Client: How does a binder grip a site where greasy helical side chains lie among charges and hydroxyl groups? It has to cover the former without stranding the latter away from water. The target is a bacterial two-component response regulator.

Target sequence: MNPKIMIVDDDQKLCDLYRAVFTAQGYKVCVAQNGEEALTKVTEEKPDLVLLDIMMPNIHGLHILDIMKATPEVSNTKIIMLTALSDEQTKEKAMAYGATDFIVKSETTMGEVLERVQKALTRG

Starting minibinder, 84 residues: QFSLIELSESEVELLGDEGREAVEEVKRELEAKGIEYEILFIALQENEGNREVYVKFVDLNDPDSVVLIVYDAKTGKVTRYEAN

Consultant: All structures and binding effects here are predictions, not measurements, and may be mistaken. At the start, binder loop residues F2 and L4 rest on the target, F2 around K105 and S106, L4 around L14. From the binder's strands, Y54 and L68 meet target L17, while Y81 and A83 cover the helix farther along. Binder E52 hydrogen-bonds to the backbone of target M110, and binder K56 forms a salt bridge with target D16.

Client: What does V66L do?

Consultant: V66, on the binder's third strand, only grazes target A20. With leucine, the modelled interaction gets much weaker. No reliable pose emerges, so crowding by the longer side chain is only a guess.

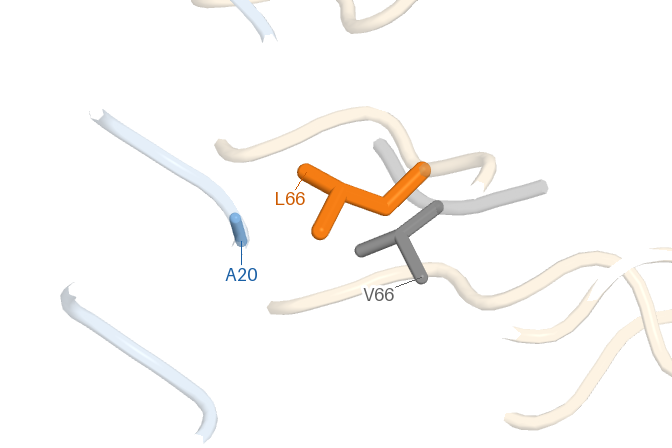
V66L beside target A20, with the old side chain gray, the new one orange and target residues blue. Only one of the repeated predictions is pictured each time, with dashes for its possible hydrogen bonds; only those that persist from model to model count as bonds in the text.

Client: And L4F, R51L and T79V together?

Consultant: Binder L4 lies against target K13, L14 and L17. On the binder's strands, R51 brushes target S106, E107 and T109, while T79 makes no lasting contact. This trial scores far below the start. Its placement is uncertain, and no single mutation can be blamed.

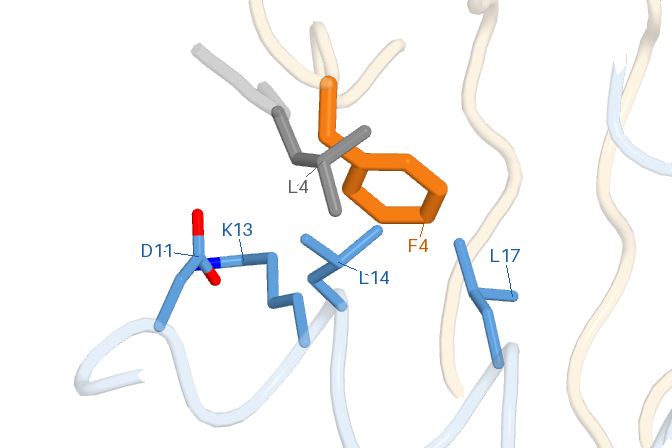
L4F overlaid on the earlier pose, near target D11, K13, L14 and L17.

Client: What about L4I with R51S and D72A?

Consultant: Besides the same L4 and R51, this replaces third-strand D72, which skims target T109. Predicted affinity decreases sharply. Isoleucine branches closer to the backbone than leucine and may fit differently, but there is no dependable pose to show it.

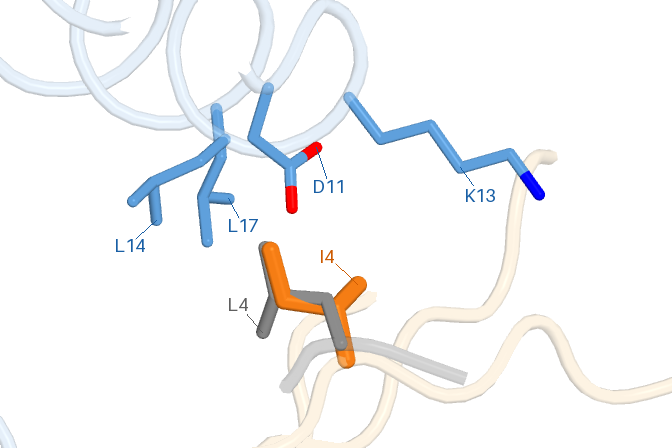
L4I among target D11, K13, L14 and L17.

Client: How does I42A fare?

Consultant: I42, on the binder's first strand, lightly touches target L17. The mutation is predicted to be harmful, leaving the binding arrangement unresolved. So faint a contact explains little; perhaps isoleucine supports the binder's own sheet.

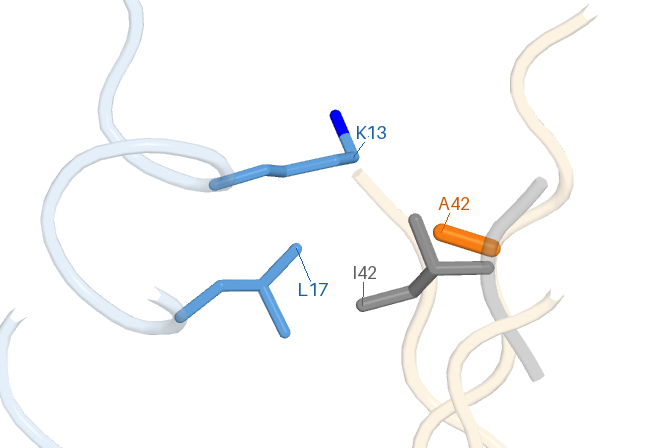
I42A superimposed on the earlier pose, with target K13 and L17.

Client: What happens with L4F alone?

Consultant: This isolates the leucine that sits on target K13, L14 and L17. The variant scores below the start and has no trustworthy pose. Both residues are hydrophobic, which suggests that shape matters here.

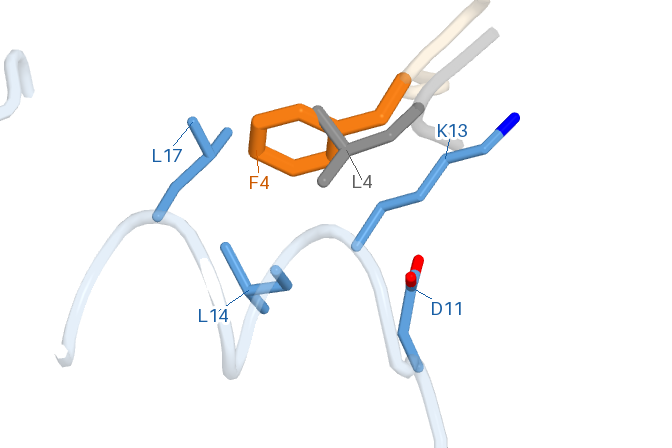
L4F next to target D11, K13, L14 and L17.

Client: And Y81R?

Consultant: Y81, on the binder's fourth strand, covers target V21, A24 and L114. Predicted affinity decreases greatly, and the binder finds no definite position. Those target side chains are all nonpolar, so they probably offer a charged arginine little in return for leaving water.

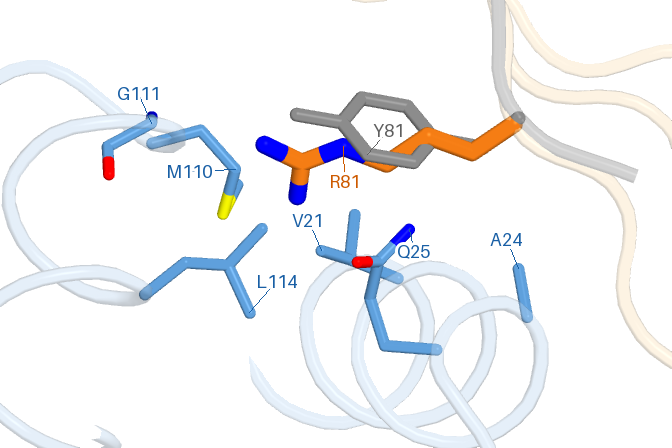
Y81R laid over the earlier pose, facing target V21, A24 and L114.

Client: What about Y81L combined with R51H and E52H?

Consultant: Along with Y81's packing and R51's glancing contacts, this alters second-strand E52, which rests on target T109 and bonds to the M110 backbone. The modelled interaction gets far weaker, with no settled pose. Losing either the tyrosine ring or the glutamate's hydrogen bond could contribute.

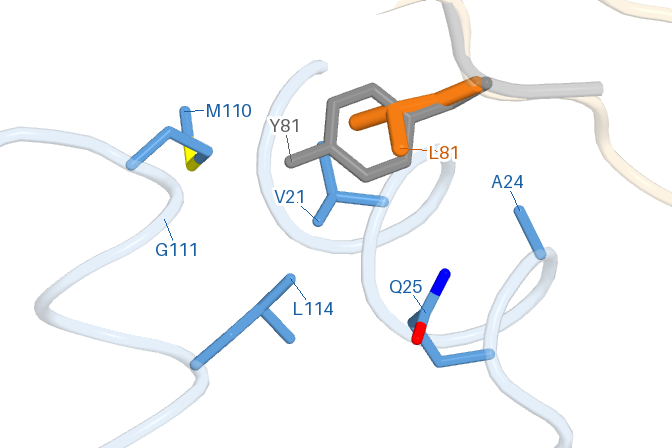
Y81L on the earlier pose, near target V21, A24, M110 and L114.

Client: What does E82L do?

Consultant: Binder E82, on the fourth strand, just reaches target A24. Leucine scores below the start. The complex cannot be placed reliably, and that marginal contact does not explain why.

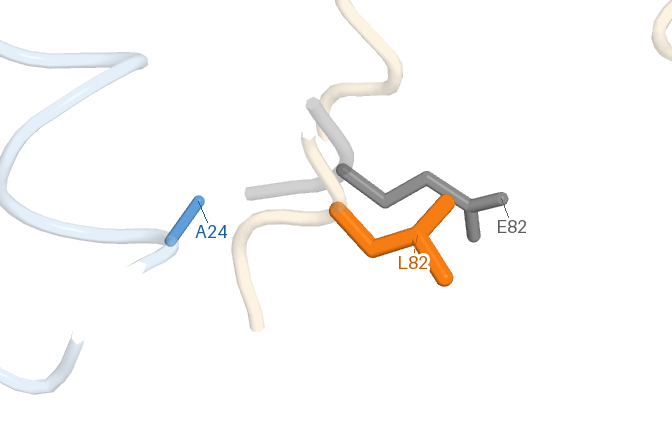
E82L beside target A24.

Client: And E46W, R51Q and L68N?

Consultant: On the binder's strands, E46 leans on target S106, R51 skims the same region, and L68 meets target L17. The combination is predicted to be very harmful and yields no clear pose. Polar asparagine may suit L17 poorly, though its effect is not isolated.

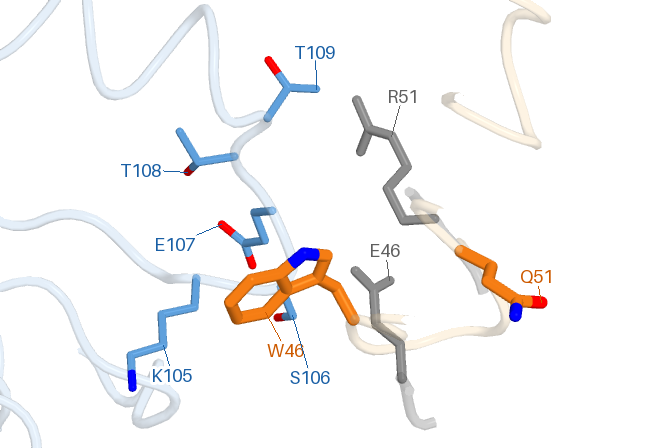
E46W and R51Q overlaid on the earlier pose, along target K105 through T109.

Client: How about K56L?

Consultant: K56, on the binder's second strand, makes the salt bridge to target D16. The modelled interaction gets much stronger, and this becomes the running best. L56 only brushes target D16 and A20, but binder F41 now settles against target K13, D16 and L17. Meanwhile binder Y81 leaves target L114, and binder A83 leaves target A20. Removing the long, charged lysine plausibly lets the F41 ring reach the helix. An exposed salt bridge is often worth little, because water already satisfies both charges.

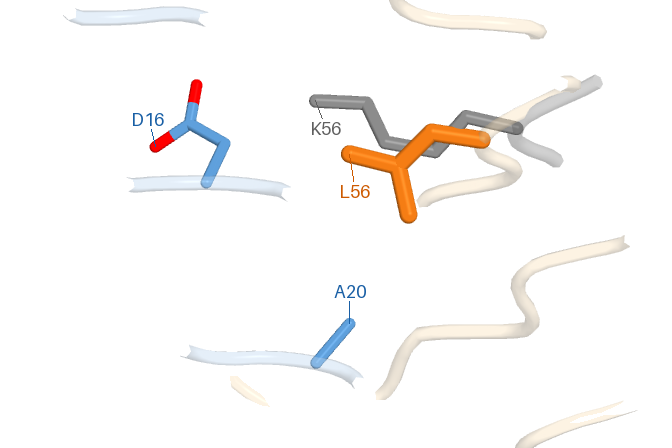
K56L with target D16 and A20.

Client: With K56L carried forward, what does E6K do?

Consultant: Binder loop residue E6 grazes target K13. The mutation scores far below the running best. K6 still grazes K13, so repulsion between like charges is a likely cause. Backbone hydrogen bonds also change: binder N47 gains one to target S106, and binder N50 loses one to target T108.

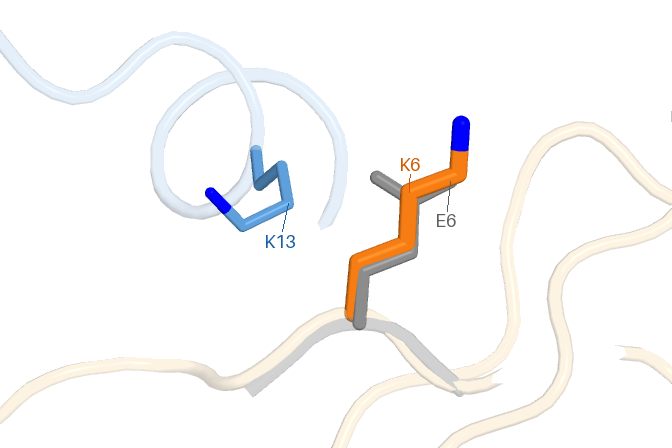
E6K beside target K13.

Client: And L4Y?

Consultant: Binder L4 still spans target K13, L14 and L17. With tyrosine, predicted affinity decreases. The ring keeps L14 and L17 but gives up K13, and binder N50 loses its bond to target T108. As with phenylalanine, an aromatic ring seems a poorer fit than leucine.

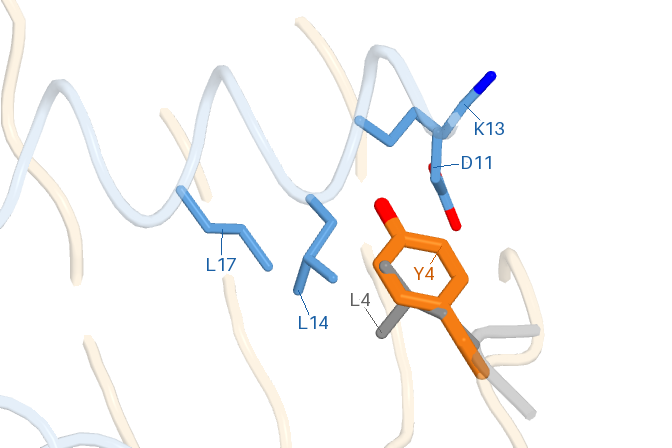
L4Y among target D11, K13, L14 and L17.

Client: What comes of F2I, L68R and E82N?

Consultant: Binder F2 contacts target L14, K105 and S106; binder L68 covers target L17 and A20; binder E82 skims target A24. The set is predicted to be strongly harmful, with no convincing pose. Arginine against a nonpolar patch is one suspect, and losing the F2 ring is another.

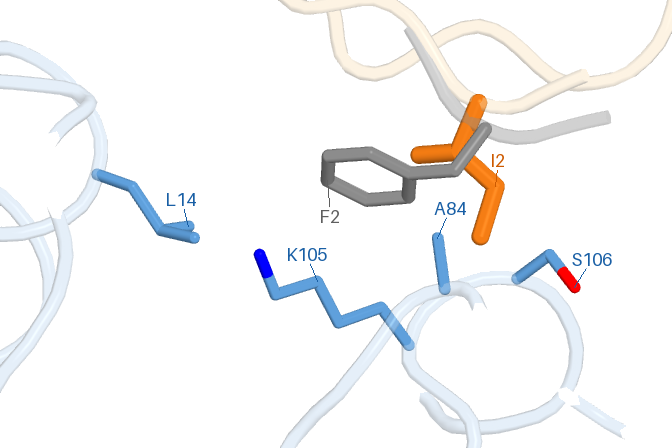
F2I superimposed on the earlier pose, with target L14, A84, K105 and S106.

Client: And L4F, F41P and V66L?

Consultant: In the running best, L4 holds its usual patch, first-strand F41 lies across target K13, D16 and L17, and V66 sits on target A20. The modelled interaction gets much weaker. The binder shifts: F4 keeps only target K13, P41 has no lasting contact, and L66 stays on A20. Binder F2, N47 and N50 lose contacts too. Proline removes a ring and may distort the strand, though the other mutations each hurt the starting design alone.

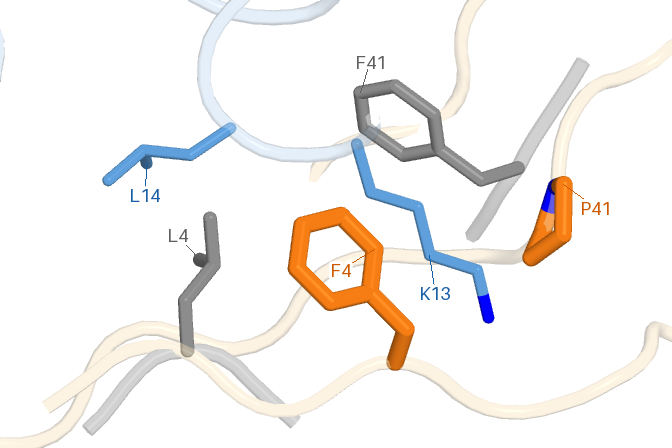
L4F and F41P near target K13 and L14, with the old binder laid onto the new pose.

Client: What about S3K, N47S and G49W?

Consultant: All sit in binder loops. S3 has no stable target contact, N47 rests on target S106, and G49 scarcely reaches it. Predicted affinity increases greatly, making this the running best. W49 lies against target S106 and E107, while S47 keeps the S106 contact and hydrogen-bonds to its backbone. Binder N50 trades its contacts with target T108 and T109 for backbone bonds to S106 and E107. K3 stays unengaged. Tryptophan's broad surface and the rearranged bonds probably help, but no mutation earns the credit alone.

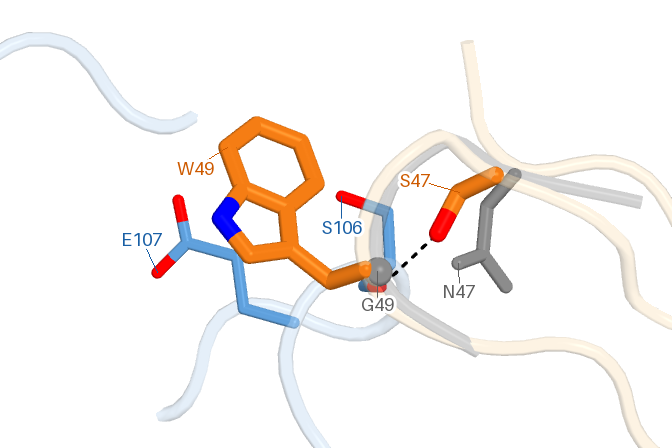
G49W and N47S beside target S106 and E107.

Client: On that background, how do L40Q, Q45Y and L56Q fare?

Consultant: These binder strand residues touch the target only lightly: L40 at D16, Q45 at K105 and S106, and L56 at D16 and A20. The trial scores far below the running best, without a reliable pose. Such slight contacts do not account for it; the leucines may support neighbouring binder side chains.

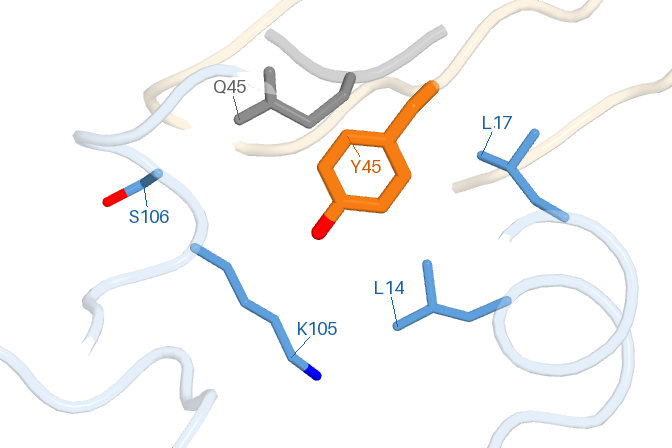
Q45Y with target L14, L17, K105 and S106.

Client: What does Y54W do?

Consultant: Y54, on the binder's second strand, presses against target L17 and M110. Tryptophan is predicted to be very harmful. It adds target L14, and binder Y81 regains target L114. However, binder L4 loses target L17, and binder N50 and E52 lose their backbone bonds to target E107 and M110, respectively. The larger ring may wedge its neighbours out of place.

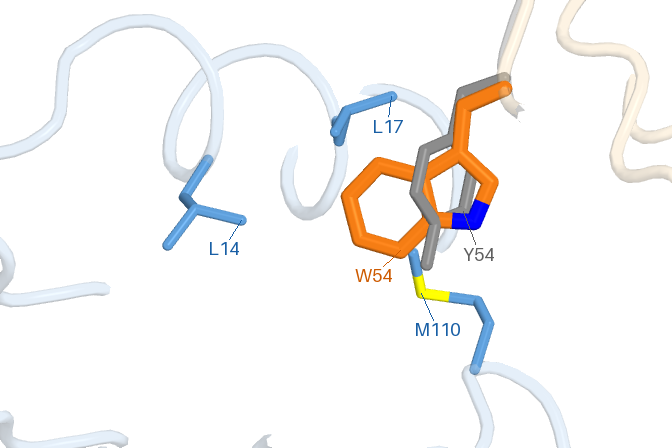
Y54W among target L14, L17 and M110.

Client: And E6R, F41M and Y81A?

Consultant: Binder E6 now forms a salt bridge with target K13, binder F41 covers target K13, D16 and L17, and binder Y81 covers target V21 and A24. Predicted affinity decreases steeply, and the placement becomes uncertain. The charge reversal and the lost rings could each contribute.

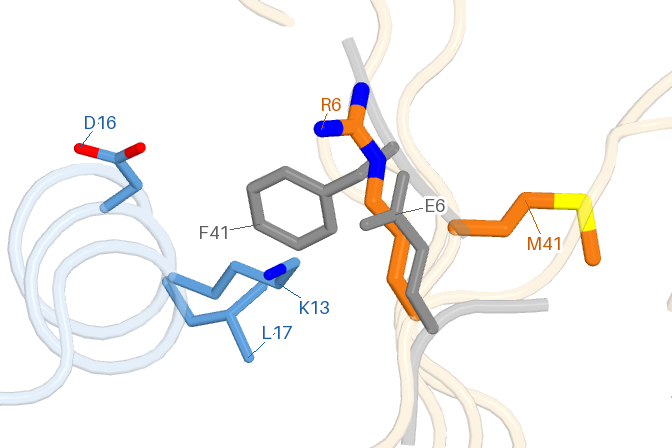
F41M and E6R overlaid on the earlier pose, near target K13, D16 and L17.

Client: Which design is best overall?

Consultant: The one carrying S3K, N47S, G49W and K56L. It scores far above the start, and its interface is predicted with confidence.

Its sequence: QFKLIELSESEVELLGDEGREAVEEVKRELEAKGIEYEILFIALQESEWNREVYVLFVDLNDPDSVVLIVYDAKTGKVTRYEAN

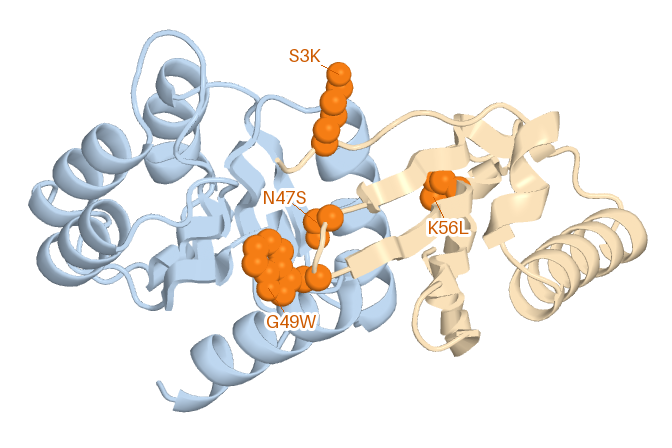
The whole final complex, with the target pale blue, the binder pale orange and side chains that differ from the start as orange spheres.

Client: So what does this target want from a binder?

Consultant: The predictions favor a closely fitted, largely nonpolar cover over target L14, L17, A20, V21 and M110. On the binder, that means aromatic rings at F2, F41, Y54 and Y81, with aliphatic L4, V66 and L68, and leucine over lysine at 56. Around that core, they favor binder E6 opposite target K13, binder W49 against target S106 and E107, and polar S47, N50 and E52 bonding to the target's backbone. Several of these preferences rest on contacts or grouped mutations only.

They disfavor extra bulk at binder positions 4, 54 and 66, positive charge at 6 or 81, alanine at 42 and leucine at 82. Above all, they favor side chains that let their neighbours sit well, even at the price of a contact of their own.